Side-chain replacements in a nanobody against VapC

The starting design is a 121-residue nanobody modelled against the tRNA(fMet)-specific endonuclease VapC, where all three of its CDR loops meet a largely helical surface. Every structure and binding effect here is a computed estimate, and none has been measured.

Target: MYLVDTNVWLELLLLQERATEVRRFLQSVDADQLTMTEFALNSIGLITSKLRKEEVFEAFISDILEDSAVRRICLSAFDHAYQYVAAERNGLVLVSFDADFDKTDMKRKTPADLLESGFL

Starting nanobody: QVQLVESGGGLVQPGGSLRLSCAASGIKILFQDVGWYRQAPGKQRELVARSTFGRKIDYADSVKGRFTISRDNDKSTVYLQMNSLKPEDTAVYYCNIESYSPSSGYTTTSWGQGTQVTVSS

Here is the predicted structure of the unmutated complex.
Amino acid sequence: MYLVDTNVWLELLLLQERATEVRRFLQSVDADQLTMTEFALNSIGLITSKLRKEEVFEAFISDILEDSAVRRICLSAFDHAYQYVAAERNGLVLVSFDADFDKTDMKRKTPADLLESGFL
Amino acid sequence: QVQLVESGGGLVQPGGSLRLSCAASGIKILFQDVGWYRQAPGKQRELVARSTFGRKIDYADSVKGRFTISRDNDKSTVYLQMNSLKPEDTAVYYCNIESYSPSSGYTTTSWGQGTQVTVSS
């Protein structure tokens, strides 16, 4: 079970440099092993709207939320504490590109880490 | 084990419409690369439409505006709506799923057995 952070989703949705890495990770796990917070969902919506890429968000919603496989967690908190608490309370592996988690006892993984480790 | 079963093919007059379905079992298709290909007798298999999570849908130039790929992720089913059919659309239509396999380090491809579409005057 994995908690996928906002920046991992956006890397793929906005076709950034690591989009292939993210796609391979998502293809390597069953969708019902994936979790996201409602905060991340809201953040994706706001960012795609500011970038005038509403059709990207509409496609994302159609693919993810109309299919109930990807689980959503509702918590209120600041960004890093929110993701940390969600992962800890639910026994999830945090998947994030945000190295600031490395300053804590959180053992985040990147998609590349998981693809290389053979755990998938 | 991944299995793909196409249906919805048949005989249709020029200008007609057909809707193909591809039911996938043994795999959830949400993040997979799904597509429709076709092969006419004596020709190589060619891409018709491809849907990739997070990317724009890709259509062969010969079908743009006439064919629409879609999916129902809950039912693990891929569709191809074919409108304004022409005799040159006559072929066996195959669905496929391509997925990255971390254990092999390769993208794997699964194909269905195909469904015949015949457009005749």

Numbering is sequential along each chain, not by an antibody scheme. Binder F31 in CDR1 lies against target W9, L26, A31, L34 and V70, while binder F53 in CDR2 covers target W9, L12, F60, D63 and I64. In CDR3, Y100 rests on target R24 and L115. The backbones of F31 and Y100 hydrogen-bond to target Q27, and binder R55 sits near the like-charged target R23. Each step makes replacements in the template, meaning the best design so far, and is compared with it.

Step 1 is G54A+T107E, which is predicted to be strongly detrimental to binding. In the template, G54 in CDR2 only grazes target L13, and T107 in CDR3 has no lasting contact. The pair adds a methyl group and a negative charge, but the variant cannot be placed with confidence, so contacts offer no explanation. The template stays.

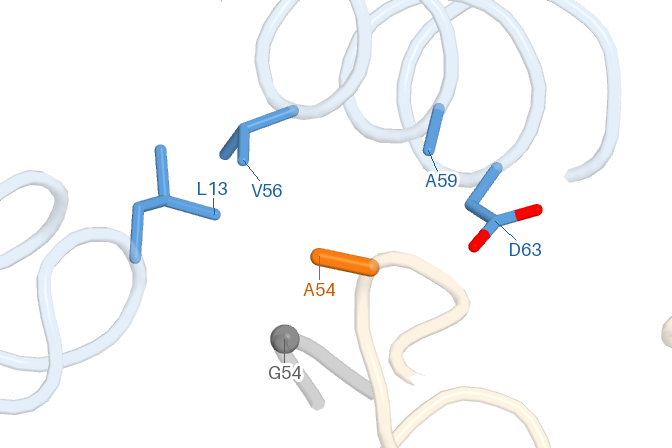
G54A near target L13, V56, A59 and D63, with the old side chain gray, the new one orange and target residues blue. Here and below, any dashes link polar atoms that lie close in one sampled model; the text counts only contacts that most of the models share.

In step 2, grafting F31L+G54L onto the template loosens its predicted grip. Leucine is smaller than the ring that fills the hydrophobic patch around target W9 and L26, and much bulkier than the glycine beside target L13. Either could disturb the fit, though no reliable pose emerges to show it. Both are dropped.

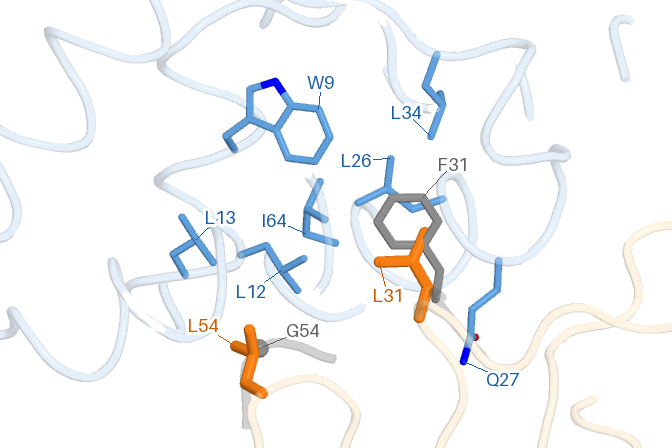
F31L+G54L among target W9, L12, L13, L26, Q27, L34 and I64.

Step 3, F53Y+P102T, probably leaves the modelled binder holding less tightly. Tyrosine brings a hydroxyl into the mostly nonpolar surroundings of F53, and threonine relaxes CDR3 where proline rested on target S28 and L120. Burying that hydroxyl may be costly, but the pose is uncertain and the replacements cannot be separated.

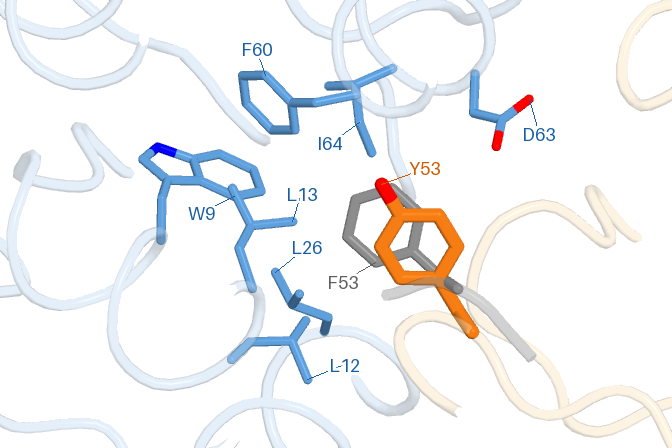
F53Y among target W9, L12, F60, D63 and I64.

Benchmarked against the template, F31W+Y100T in step 4 ranks far lower for predicted binding. Tryptophan asks for more room in the F31 patch, while threonine is probably too short to cover target R24 and L115 as tyrosine does. Again there is no trustworthy pose to test these ideas, and the template is unchanged.

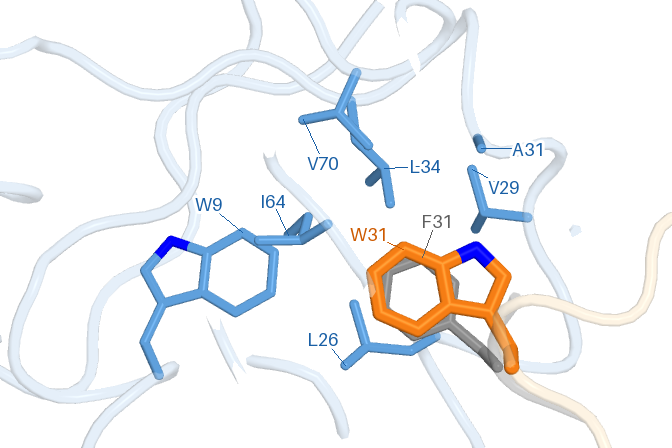
F31W among target W9, L26, A31, L34, I64 and V70.

In step 5, G54A+K56P appears favorable to predicted binding. Where glycine merely brushed target L13, A54 now packs against target F60 and its backbone hydrogen-bonds to target D63. Position 56 has no steady contact as lysine or proline, so any contribution may come from stiffening CDR2. G54A was also part of step 1, so its effect seems to depend on its partner. This variant becomes the template.

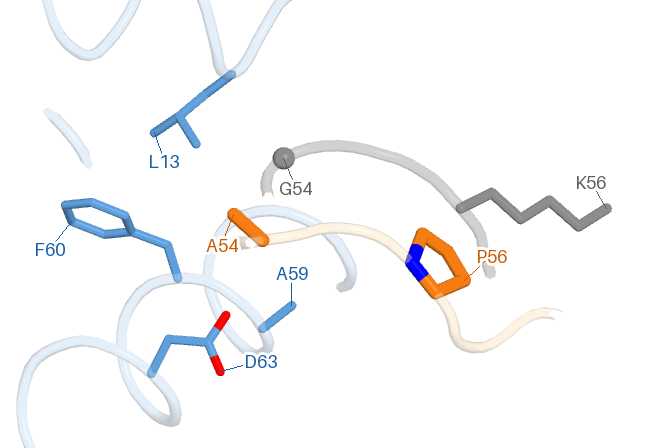
G54A+K56P near target L13, A59, F60 and D63.

Applied to this new template, L30M+F53D in step 6 is predicted to be very harmful. L30 in CDR1 had rested on target D63 and D67. Aspartate at 53 removes the ring and would put a negative charge among hydrophobic residues, close to the acidic D63. That is a plausible cause, although the variant has no dependable pose and methionine may share the blame.

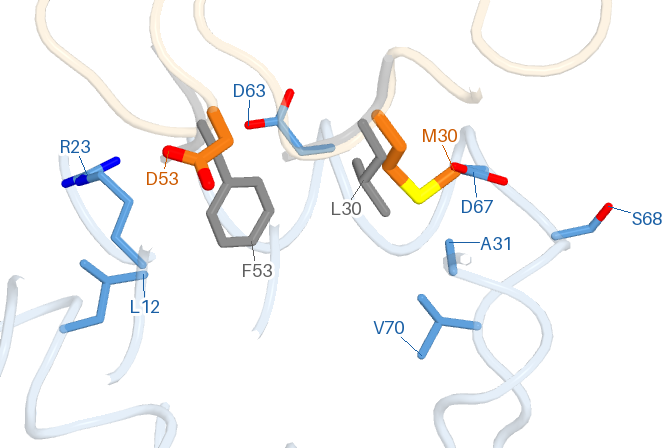
L30M+F53D laid onto the earlier design's pose, with target L12, R23, D63 and D67.

Step 7 grafts on T52V+I57P, and the predicted grip improves. T52 only skims target R23, V52 skims R23 and D63, and position 57 makes no steady contact before or after. Contacts therefore explain little. Losing a hydroxyl and gaining another proline may help hold CDR2 in a suitable shape. Both replacements are carried forward.

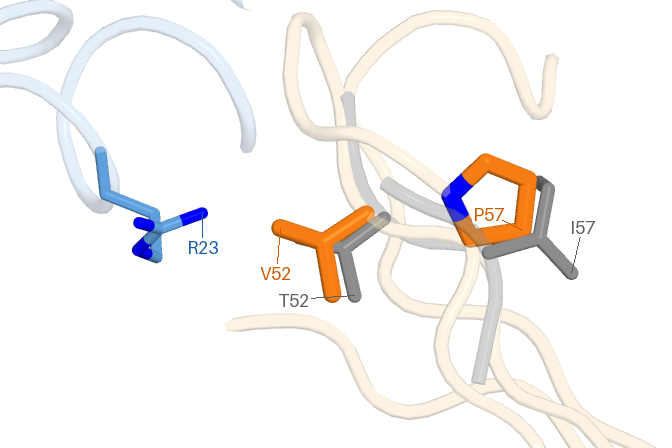
T52V+I57P with target R23.

Step 8, Y106E+T107E, probably tightens binding in the model. Neither CDR3 position had a steady contact, and E106 still has none, but E107 forms salt bridges with target R23 and R24. Acidic side chains suit this basic stretch, and that may outweigh the packing that binder F31 and Q32 lose on target Q27. The pair joins the template. It now holds both replacements from step 1, a reminder that context matters.

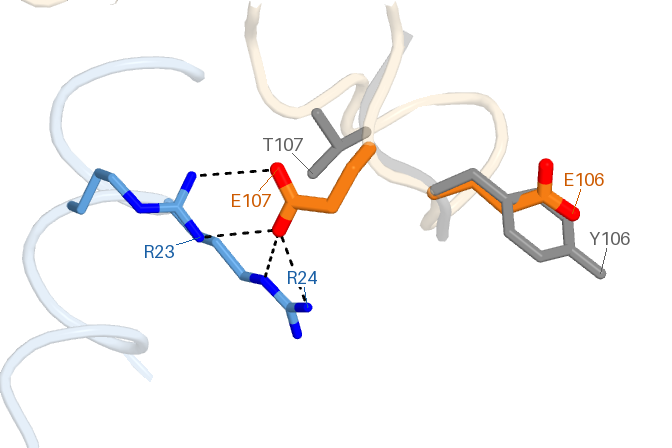
Y106E+T107E with target R23 and R24.

Against that template, F31I+S99A in step 9 ranks far lower for predicted binding. I31 keeps the backbone hydrogen bond and touches target L26 and Q27, but gives up W9, A31 and L34, with binder L30 picking up A31. Position 99 in CDR3 barely reaches target Q27 either way. The likely reading is that a short, branched side chain cannot span the patch as the ring does.

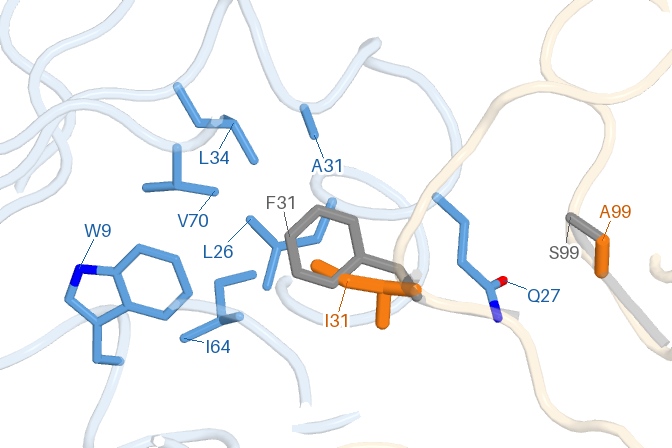
F31I+S99A with target W9, L26, Q27, A31 and L34.

Step 10, P56M+Y100Q, looks strongly unfavorable to predicted binding. P56 has come to pack on target E55, which methionine hardly touches. Q100 packs on and hydrogen-bonds to target R24, but loses L115 and the backbone bond to Q27. Binder E107 also loses its bridge to R24. A new bridge from binder D33 to target R23 and renewed F31 packing on Q27 apparently do not compensate.

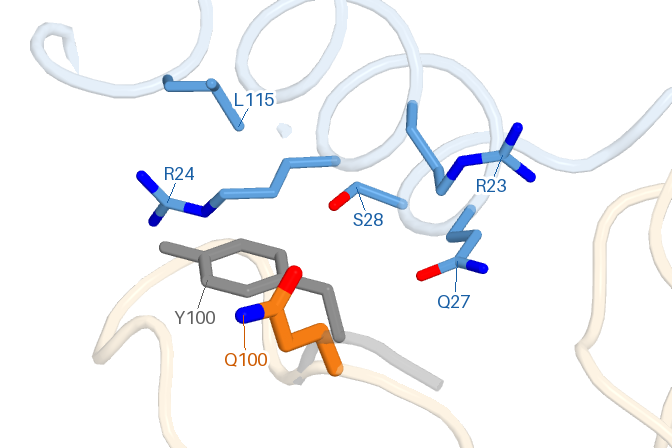
Y100Q with target R23, R24, Q27, S28 and L115.

F53N+R55M, in step 11, is predicted to be severely detrimental. In the current template, R55 hydrogen-bonds to the backbone of target L12 and L13 and lies along L13, L15 and V56. Methionine cannot donate those bonds, and asparagine is a small, polar substitute for F53. Both losses could matter, but the variant has no reliable placement.

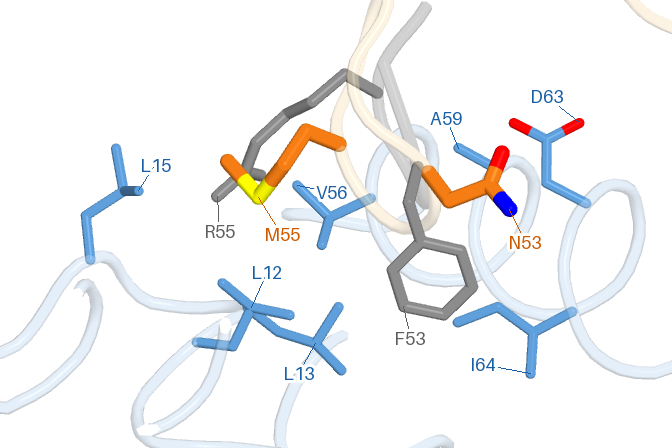
F53N+R55M among target L12, L13, L15, V56, D63 and I64.

In step 12, adding R55K+Y100F weakens the predicted hold. F100 keeps the contacts of tyrosine with target R24, L115 and Q27. K55 preserves the positive charge, yet loses the backbone hydrogen bonds and only brushes target L15 and A59. This suggests that position 55 depends on arginine's guanidinium group and reach, beyond its charge.

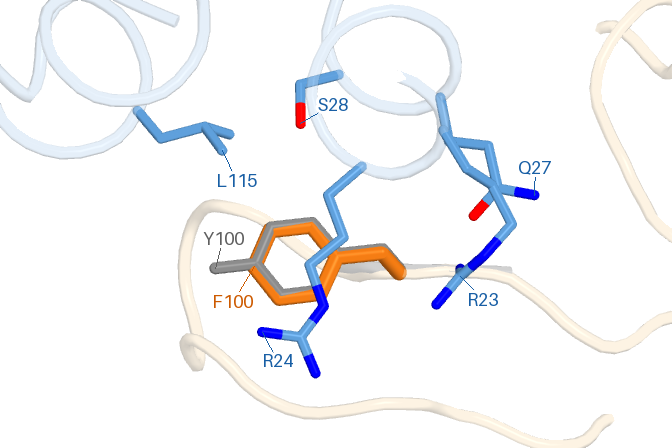
Y100F with target R23, R24, Q27, S28 and L115.

Step 13, F31L+S99T, probably leaves the modelled complex less tightly bound. L31 retains target L26, A31 and the backbone bond to Q27, but no longer reaches W9 or L34. T99, like serine, scarcely meets Q27. As with isoleucine, incomplete filling of the hydrophobic patch is the likelier cause.

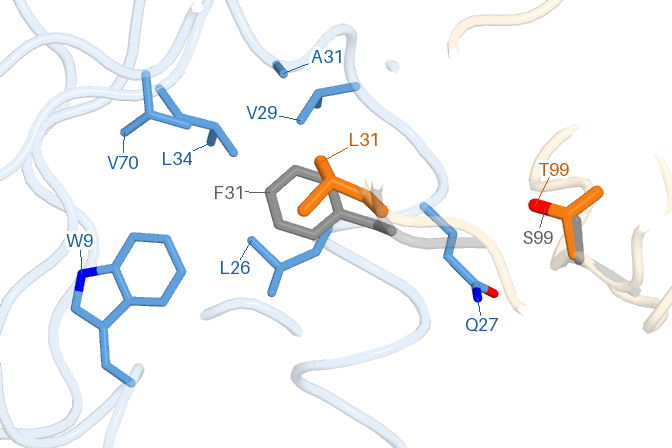
F31L+S99T with target W9, L26, Q27, A31 and L34.

Compared with the template, F31Y+F53L in step 14 ranks far lower for predicted binding. Y31 gains target I64 and a hydrogen bond to S68, but leaves W9. L53 keeps target L12 and I64 and gains L26, while losing W9, F60 and D63. Binder L30 also loses D63. Neither replaced residue now packs on W9, and the new polar bond seems a poor exchange.

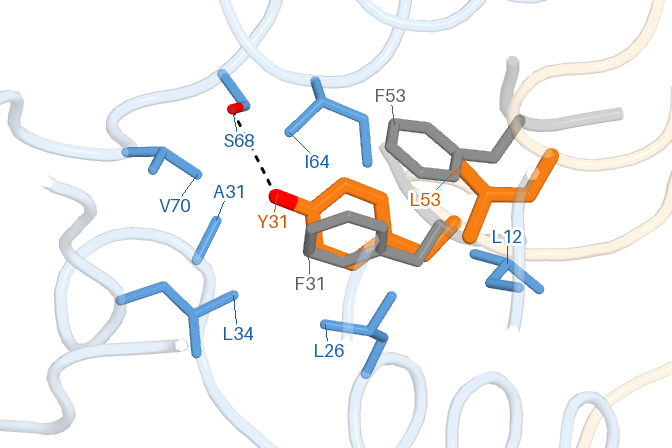
F31Y+F53L among target L12, L26, A31, L34, I64 and S68.

In step 15, F31Y+P102S appears unfavorable to predicted binding. Y31 keeps target L26, A31 and L34 and adds packing on Q27, but again misses W9. S102 only grazes target S28 and L120, where proline packed on S28. Even an added hydroxyl may shift the ring, though a looser CDR3 could also be responsible.

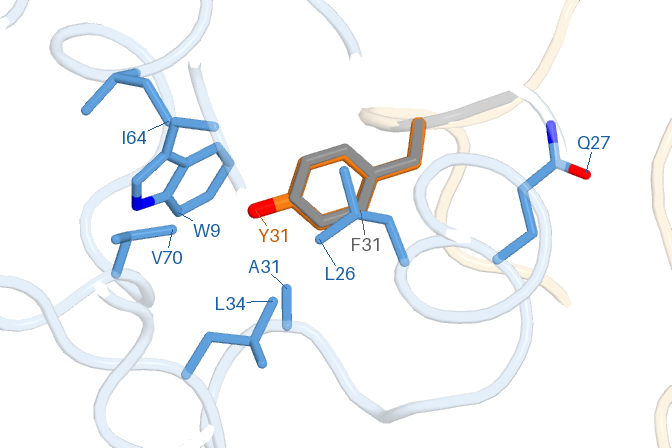
F31Y with target W9, L26, Q27, A31 and L34.

Step 16, R55S+Y100Q, is expected to harm binding greatly. S55 loses the hydrogen bonds and packing of arginine and barely meets target A59. Q100 holds only target R24, and binder E107 loses its salt bridges. Binder D33 pairs with target R23, and F31 and Q32 regain Q27, but this seems too little when CDR2 and CDR3 both lose their footing.

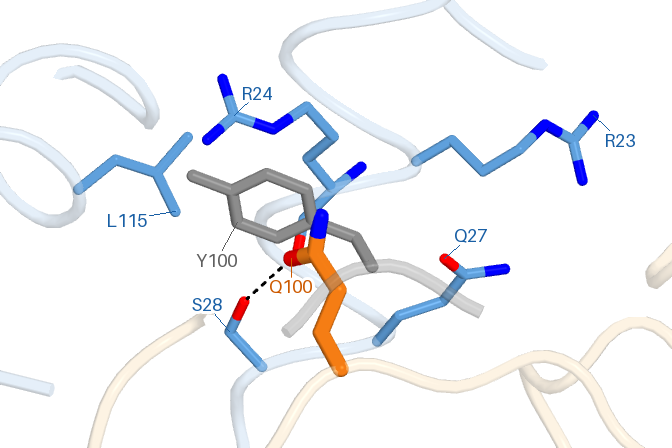
Y100Q with target R23, R24, Q27, S28 and L115.

Grafting F31L+R55N in step 17 sharply loosens the predicted grip. L31 again lacks target W9 and L34, and N55 merely skims A59 and D63. A salt bridge appears between binder K28 and target D32, and binder P102 reaches target L120. These peripheral gains apparently cannot replace the central contacts.

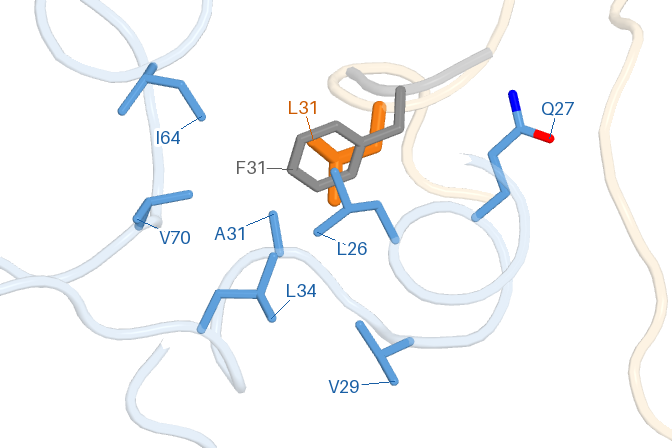
F31L with target L26, Q27, A31, L34 and V70.

Step 18, R55F+Y100K, probably leaves binding much weaker in the model. F55 still packs on target L13, L15 and V56, but cannot hydrogen-bond to the backbone. K100 loses target L115 and Q27 and brings a positive charge beside R24, which likely repels it. Binder E107 loses its salt bridges too, while F31 gains target Q27 and V70. The template stays.

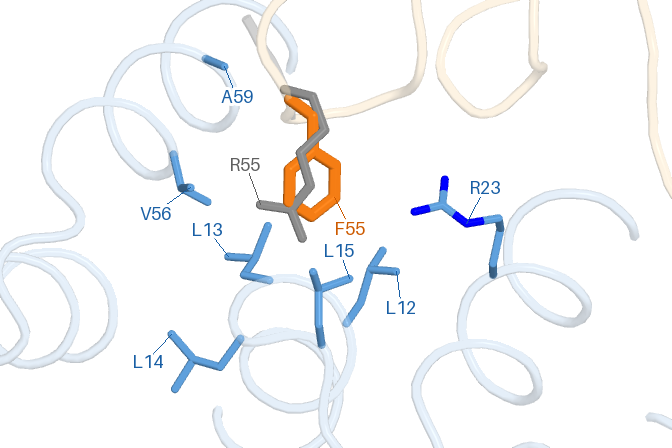
R55F with target L12, L13, L14, L15 and V56.

The best design overall is the template from step 8, carrying T52V+G54A+K56P+I57P+Y106E+T107E. Its predicted binding ranks far above that of the start, and its interface is modelled with confidence.

Final nanobody: QVQLVESGGGLVQPGGSLRLSCAASGIKILFQDVGWYRQAPGKQRELVARSVFARPPDYADSVKGRFTISRDNDKSTVYLQMNSLKPEDTAVYYCNIESYSPSSGEETTSWGQGTQVTVSS

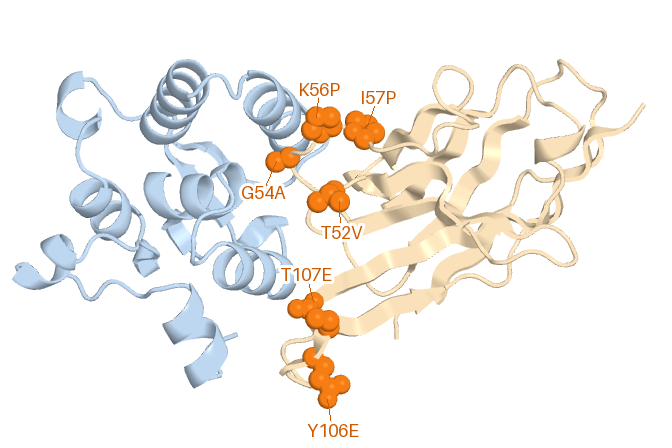
The whole final complex, with the target pale blue, the binder pale orange and side chains that differ from the start as orange spheres.

The predictions favor phenylalanine at binder positions 31 and 53, covering the hydrophobic surface around target W9. They favor arginine at 55, which both packs and bonds to the backbone of target L12 and L13, and an aromatic ring at 100 across target R24 and L115. Around these, the preferred design has a small alanine at 54 against target F60, prolines at 56, 57 and 102, and glutamate at 107 facing target R23 and R24. Since all replacements came in pairs, these individual preferences are inferences. The predictions argue against shrinking, enlarging or adding polarity to either phenylalanine, replacing R55 even with lysine, and putting a short polar or positive side chain at 100.